Interviewer: The target is a leucine rich repeat-containing protein from Chryseobacterium.

Its sequence is: MKTKQELKLYFENGDIPKQEDFWEWQDSYWHKDEKIDTQKVTGLENGTFNLLYAEMDAEKNASLAFFAQRKIVIKPGTLTIPKSFTGGLIVTEVQIPDSVTSIQEHAFAGSGLTVLEIPARVTDIQGWAFFSNRITSLHIPESVTYIGTQAFTGNQLTEIRLPKGITVISQGAFSANKLTSIEIPNGVTEIKSDAFYDNQLTSATIPNTVLNIEAGAFSGNKLTEVVLGENTKYHTYSFDTDVKITGGQLTN

The starting minibinder is: MKYNDFRKVIYEVELEYVGKGVFFTEELYNSLLALGDSYKEKEDFDITEEEFMEKLRERVEKHLQ

In silico complex, binder last:
Amino acid sequence: MKTKQELKLYFENGDIPKQEDFWEWQDSYWHKDEKIDTQKVTGLENGTFNLLYAEMDAEKNASLAFFAQRKIVIKPGTLTIPKSFTGGLIVTEVQIPDSVTSIQEHAFAGSGLTVLEIPARVTDIQGWAFFSNRITSLHIPESVTYIGTQAFTGNQLTEIRLPKGITVISQGAFSANKLTSIEIPNGVTEIKSDAFYDNQLTSATIPNTVLNIEAGAFSGNKLTEVVLGENTKYHTYSFDTDVKITGGQLTN
Amino acid sequence: MKYNDFRKVIYEVELEYVGKGVFFTEELYNSLLALGDSYKEKEDFDITEEEFMEKLRERVEKHLQ
């Protein structure tokens, strides 16, 4: 693309930092003078792009101030947010239209989201979809029937209400958050490994429908006691060793 | 290293690879959990955090080949 050469000449003409030569500027995905072909960029037709370039601060140091302000507006009518949609890029804000029904694997993994609104038609949130963001509060629509492995691992959630239609709480789904309590919906039969690992839980309400609680599911919390149904199987490490467990069947 | 702490180490390694644009499959993630579980017969892991991180990286690099 001739735009890499034009960008290099643009900065050399009067703007100095010459030493770094900003090799990353030559590999810049988009340049301000390039027209973005929205037909080649799936799901970004209404998005706002900021070209990545170095600025100087008052002391003549390079700065990437614009990188952290990326916002994506997803086109109305979009049905699916595809796998690895952001590719790990920092995306601090996203607008997801009401037409979306599915959020695929890794869609916003590692993106730095602080706010998120999940539209009411979403039925599934696939594995790692919001892995390692900075989400503090979230409403999961009742239409959601599947939340995948590590879908919300490594956020800052202090509370969450699980949708009534889920039957399995997937492996690591809410690991490494800040949850203080959790109420497991009556339809849940399986709580997979690490599901609520490393939270701040002081209480967990677990209904008699739960048949299996895997290792790590509630470990790394602040629980002092838990009541389980007589048919609920659990493992040595499902809970911290100092938790008083009433009911259930220890299976190792 | 305590048994429950290995999960935090796996999370840190996972972040490292996400920062490089490498995303784990469920198969790979389960393989890393199994590696951590291989030390569970001891109340404390007989491995340092740094040593465990290197074991995890080796497993990831092998999977990516």

All structures and binding effects discussed here are predicted by computation, not measured. What does R7W+K40I do to the binder?

Designer: Predicted binding is essentially unchanged, so the starting design remains the baseline. In helix 1, R7 forms a salt bridge with target D194 and lies against Y197. Tryptophan trades the bridge for a hydrogen bond and also reaches target T153, S175 and A176, which may offset the lost charge. In helix 2, I40 meets target Y237, which lysine only grazes.

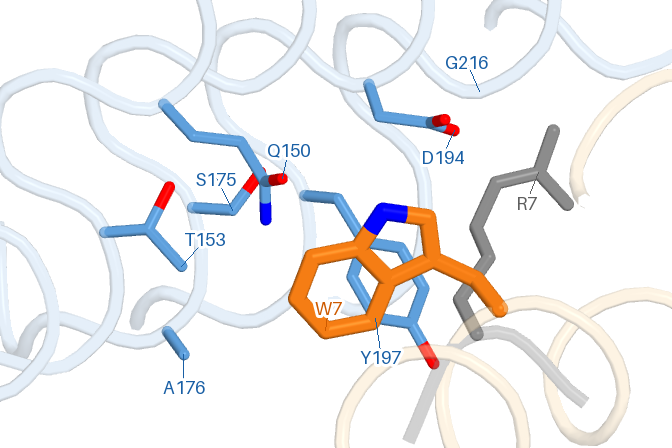
R7W is shown near target D194 and Y197, with the old side chain gray, the new one orange and target residues blue. Only one of the repeated predictions is pictured each time, with dashes for its possible hydrogen bonds; some don't hold up in repeat predictions, and the text doesn't count them.

Interviewer: What about V18L, in helix 1?

Designer: Predicted affinity increases, and this becomes the baseline. Both side chains touch target F131, but the longer leucine probably fits the aromatic surface better. Binder L15 now meets that ring too.

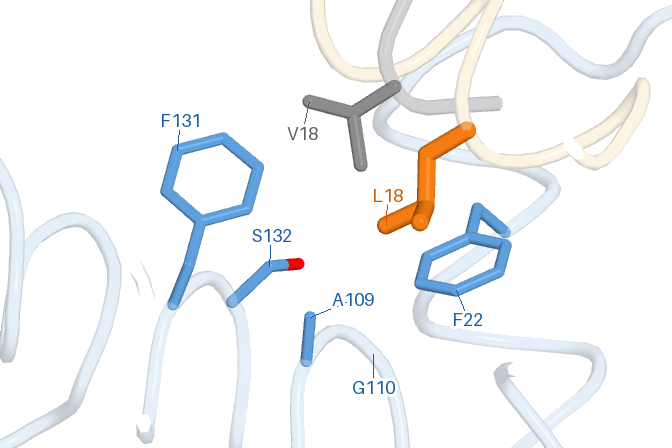
V18L is shown with target A109, G110 and F131.

Interviewer: How does R7V+E14V fare?

Designer: It is expected to be a much weaker binder and is dropped. Its placement on the target is too uncertain to describe. Valine can reproduce neither R7's salt bridge to target D194 nor E14's hydrogen bonds to target W128 and Q150, so either loss from helix 1 could contribute.

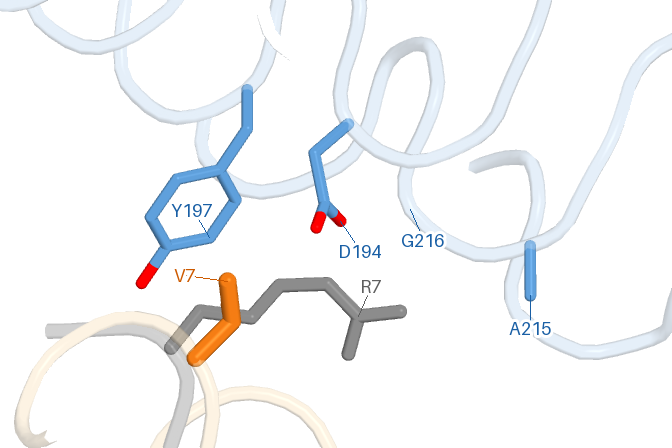
R7V is shown with target D194 and Y197.

Interviewer: And Y29R+N30R, in helix 2?

Designer: That scores below the baseline, which stays. R29 gains a salt bridge to target D194 and a hydrogen bond to Q150, but gives up tyrosine's contact with target W128 and T149. R30 loses asparagine's hydrogen bond to target Q171. The new polar interactions apparently fail to repay those losses.

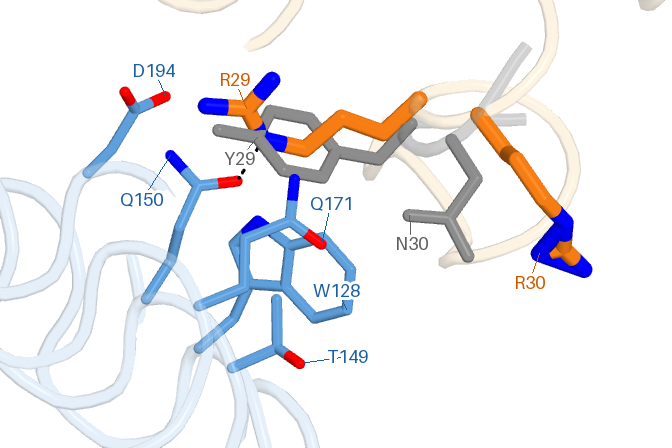
Y29R+N30R is shown with target W128, Q150, Q171 and D194.

Interviewer: What happens with Y3F+Y29L?

Designer: The pair is predicted to stabilize the complex, and both substitutions enter the baseline. In helix 1, Y3 touches only target Y237, whereas F3 also nestles against A215, G216 and S219. Removing the hydroxyl may let the ring settle closer. Neighboring binder N4 gains hydrogen bonds to target S219 and D240, while L29 retains target W128 and Q150 but leaves T149. Neither substitution can take sole credit.

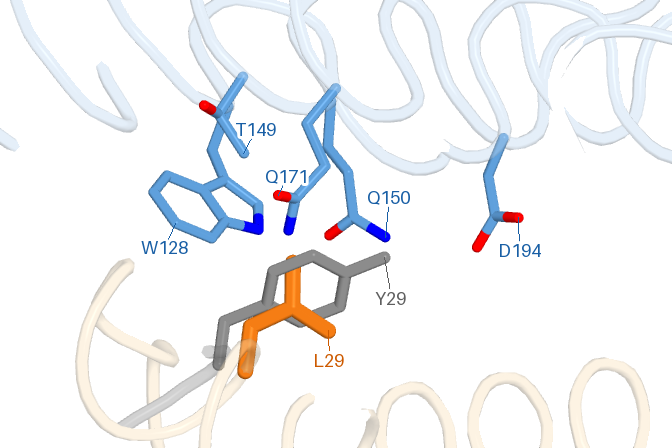
Y29L is shown with target W128, T149 and Q150.

Interviewer: What does F3Y+E26L do?

Designer: Predicted binding is reduced, so neither is kept. Y3 withdraws from target A215, G216 and S219. In helix 2, leucine still touches target T149 but lacks glutamate's hydrogen bond to it and its contact with target W128.

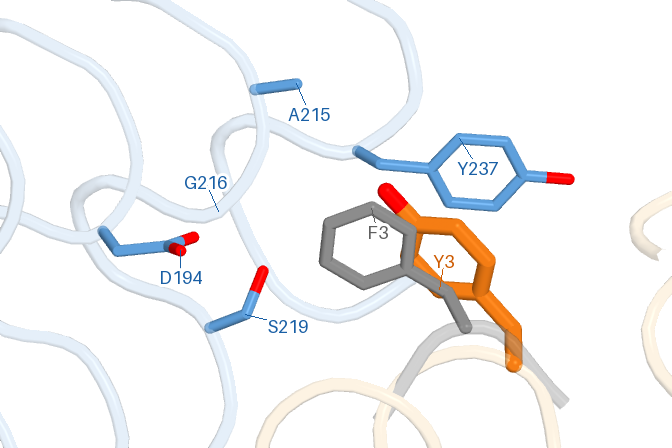
F3Y is shown with target A215, G216, S219 and Y237.

Interviewer: And F3Y+E26M?

Designer: Predicted affinity decreases sharply, and the baseline holds. The substituted positions lose the same contacts as in the previous variant. In addition, binder N4 loses its hydrogen bond to target D240, and binder K8 its backbone hydrogen bond to target Y197. This loosening of helix 1 may explain the larger drop.

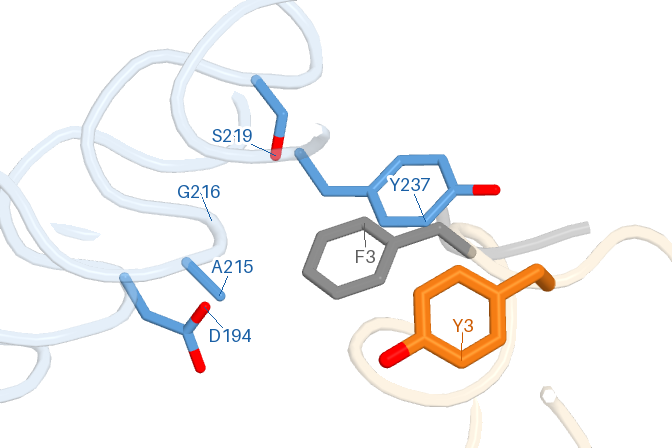
F3Y is shown beside target G216, S219 and Y237.

Interviewer: How about Y11L+G21Y?

Designer: It is expected to be a weaker binder and is set aside. In helix 1, L11 keeps target F131 and T153 but no longer reaches A176. In the loop, Y21 finds target G88, where glycine has no lasting contact. Binder F3 also slips off target A215, G216 and S219, suggesting that the helix sits differently.

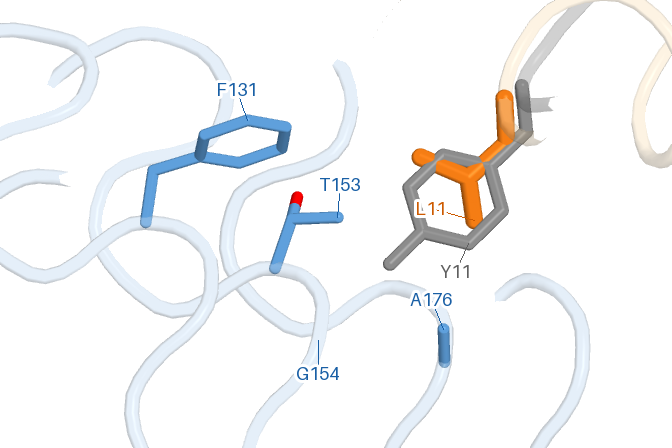
Y11L is shown with target F131, T153 and A176.

Interviewer: What does F24R do in the loop?

Designer: It is predicted to destabilize the complex greatly, so F24 stays. The backbone hydrogen bond to target H106 survives, and arginine lies against target W128 and F131. However, binder E14 loses its hold on those same residues, and binder F23 leaves target G87. The long, positive side chain may be displacing the glutamate from its partners.

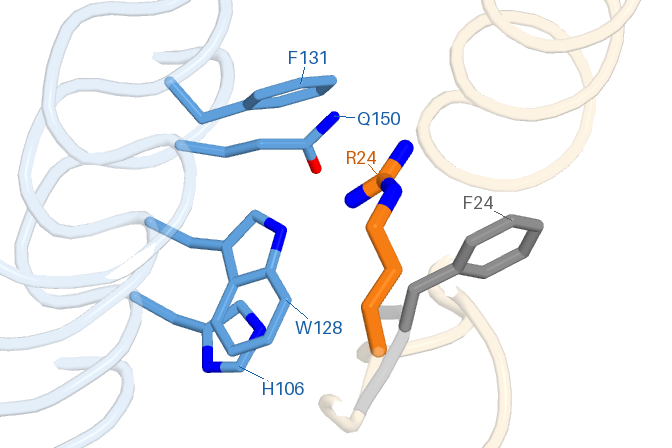
F24R is shown with target H106, W128 and F131.

Interviewer: What comes of F23L+K40I?

Designer: Predicted binding is improved, and both are carried forward. In the loop, L23 keeps target H106 but gives up G87 and A109, so its contacts offer no clear explanation. I40 rests more fully against target Y237 than lysine does, a plausible hydrophobic gain. Yet K40I brings no net benefit alongside R7W, so the credit remains uncertain.

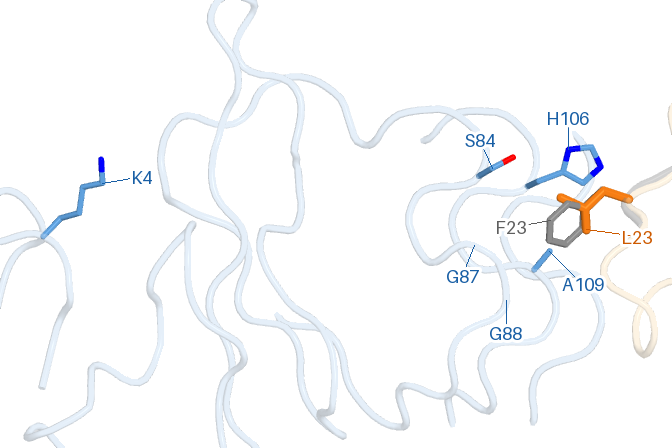
F23L is shown with target G87, H106 and A109.

Interviewer: And Y11F+L18A?

Designer: It scores about level with the baseline and is not adopted. F11 touches target F131, T153 and A176 just as tyrosine does, suggesting the hydroxyl is dispensable. A18 leaves target G110 and only brushes F131, while binder L23 picks up target A109. Gains and losses may cancel.

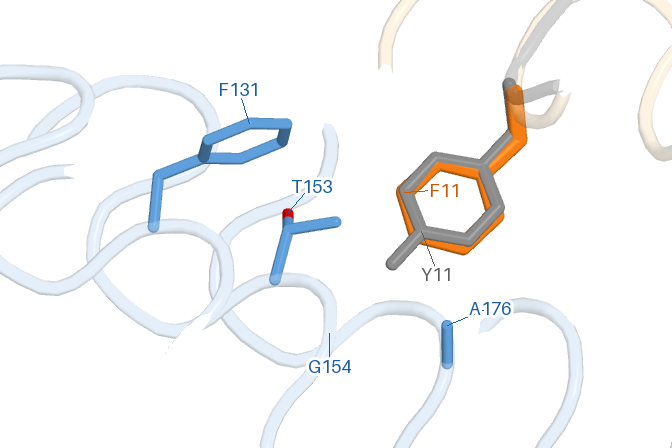
Y11F is shown with target F131, T153 and A176.

Interviewer: How does E26H+I40V compare?

Designer: Predicted affinity is about the same, so the baseline stands. Histidine preserves glutamate's hydrogen bond to target T149 and its contact with W128, so hydrogen bonding may matter more here than negative charge. The smaller valine still reaches target Y237.

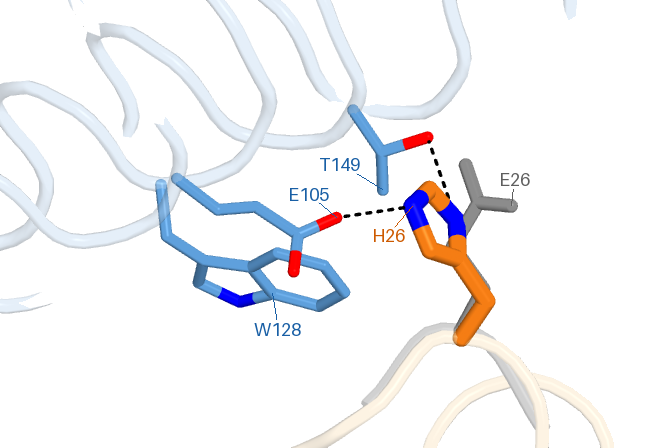
E26H is shown with target E105, W128 and T149.

Interviewer: What about F3Y+T25L?

Designer: It scores far below the baseline and is discarded. Y3 makes a hydrogen bond to the backbone of target G216 but loses A215 and S219. In the loop, L25 merely skims target E105, H106 and W128, little more than threonine manages, and binder F24 loses contact with target W128. Every return to Y3 lowers predicted affinity, though always with another substitution present.

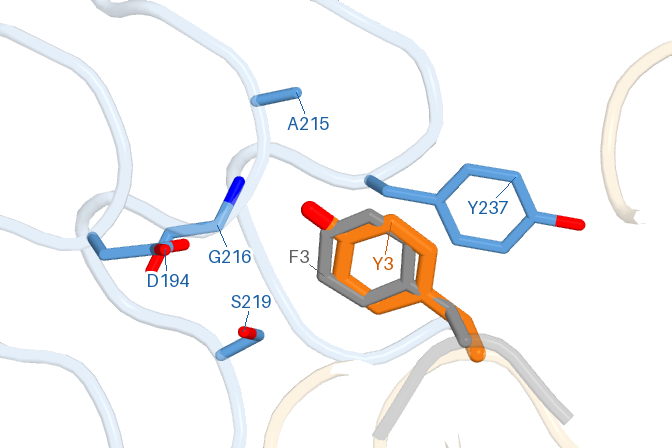
F3Y is shown among target A215, G216, S219 and Y237.

Interviewer: What is the effect of F24Y+T25S?

Designer: Predicted binding is roughly unchanged, and neither is retained. Y24 keeps both the backbone hydrogen bond to target H106 and the contact with W128, as one might expect of a similar ring. Serine, like threonine, hardly reaches target W128.

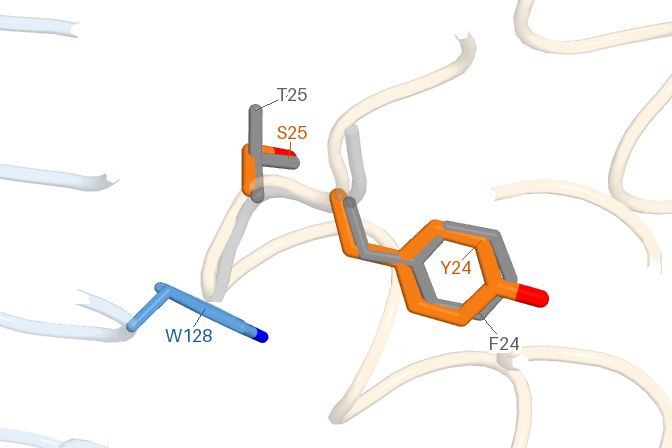
F24Y+T25S is shown with target W128.

Interviewer: And L29Y+I40V?

Designer: It scores on a par with the baseline, which remains in place. Y29 adds target T149 to its contacts, but binder E26 no longer sits as snugly against that residue, and binder F24 leaves target W128. The larger ring seems to redistribute contact. V40 again holds target Y237.

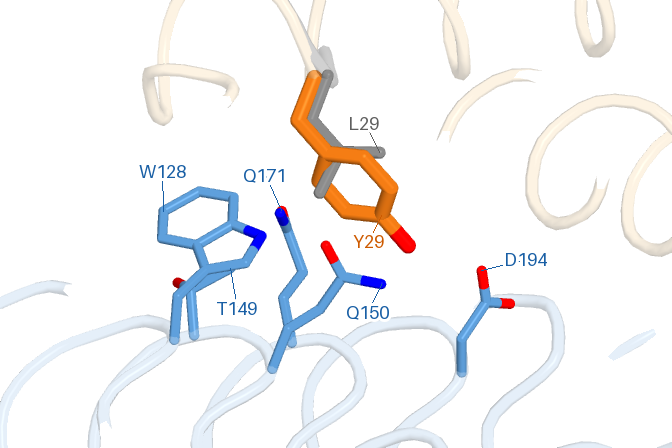
L29Y is shown with target W128, T149 and Q150.

Interviewer: What happens with K8R+E14D, in helix 1?

Designer: Predicted affinity decreases, so the pair is left out. Position 8 bonds to target Y197 through its backbone with either side chain. D14 keeps target W128 and F131 but loses the hydrogen bond to Q150, probably because aspartate is one carbon shorter. That is the likelier cause, though this variant does not isolate it.

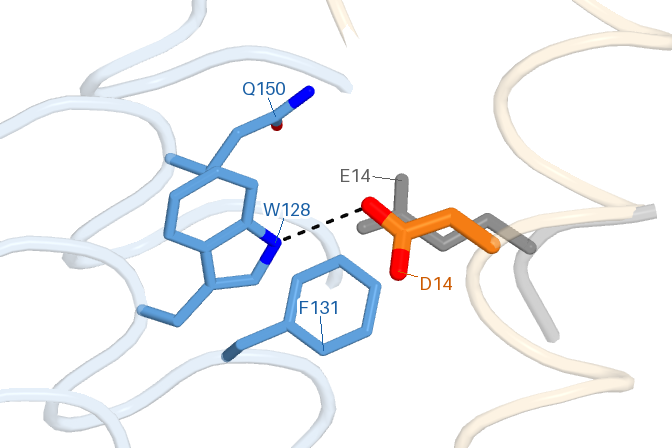
E14D is shown with target W128, F131 and Q150.

Interviewer: How does R7A fare?

Designer: Predicted binding is greatly reduced, and R7 stays. Alanine still touches target Y197 but loses all contact with D194, including the salt bridge, and binder F3 leaves target A215. Since tryptophan is tolerated alongside K40I, the position appears to need a large side chain that can engage target D194, whether charged or not.

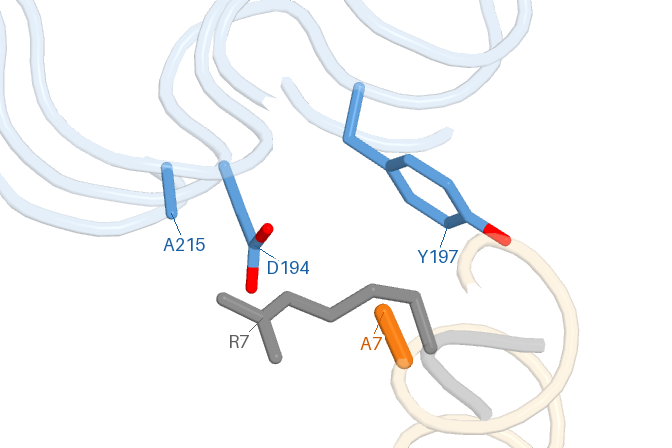
R7A is shown with target D194, Y197 and A215.

Interviewer: What about N4Q+L18P?

Designer: This is expected to be a far weaker binder and is not kept. Q4 retains hydrogen bonds to target Y197 and D240, but loses the one to S219 and its close fit against Y197. P18 leaves target G110 and scarcely meets F131. Proline also lacks a backbone amide hydrogen and may distort the end of helix 1.

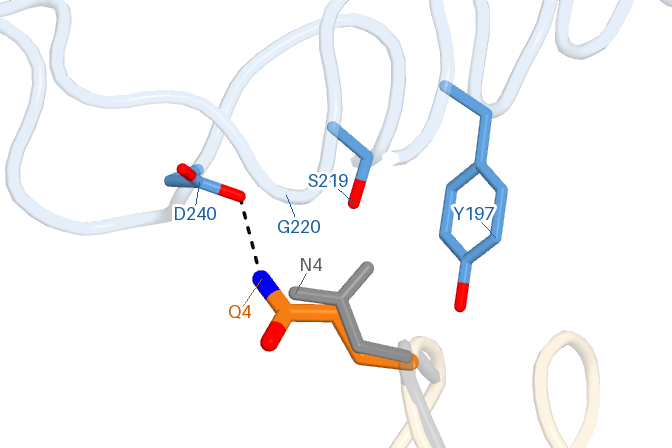
N4Q is shown with target Y197, S219 and D240.

Interviewer: Which design comes out best overall?

Designer: The one carrying Y3F+V18L+F23L+Y29L+K40I. It is expected to be a much stronger binder than the start, and its interface is predicted with confidence.

Its sequence is: MKFNDFRKVIYEVELEYLGKGVLFTEELLNSLLALGDSYIEKEDFDITEEEFMEKLRERVEKHLQ

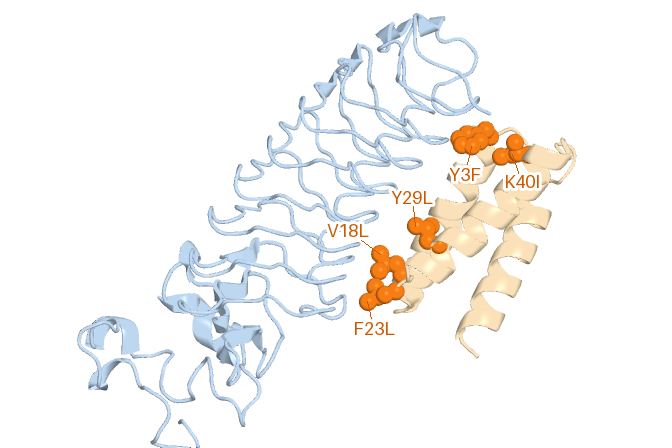
The final complex is shown with the target pale blue, the binder pale orange and side chains that differ from the start as orange spheres.

Interviewer: So what does this target want from a binder?

Designer: The predictions favor hydrophobic side chains against the target's aromatic residues: binder F3 and isoleucine or valine at 40 against Y237, a ring at 11 and leucine at 18 against F131, and a ring at 24 with leucine or tyrosine at 29 against W128. Leucine at 23 suffices beside target H106.

They also favor polar side chains with suitable reach: binder N4 for target S219 and D240, R7 for target D194, E14 for target W128 and Q150, glutamate or histidine at 26 for target T149, and N30 for target Q171.

The clearest things to avoid are alanine at 7 and arginine at 24. Paired substitutions argue, less directly, against tyrosine at 3, shortening E14, leucine or methionine at 26, arginines at 29 and 30, and proline in helix 1.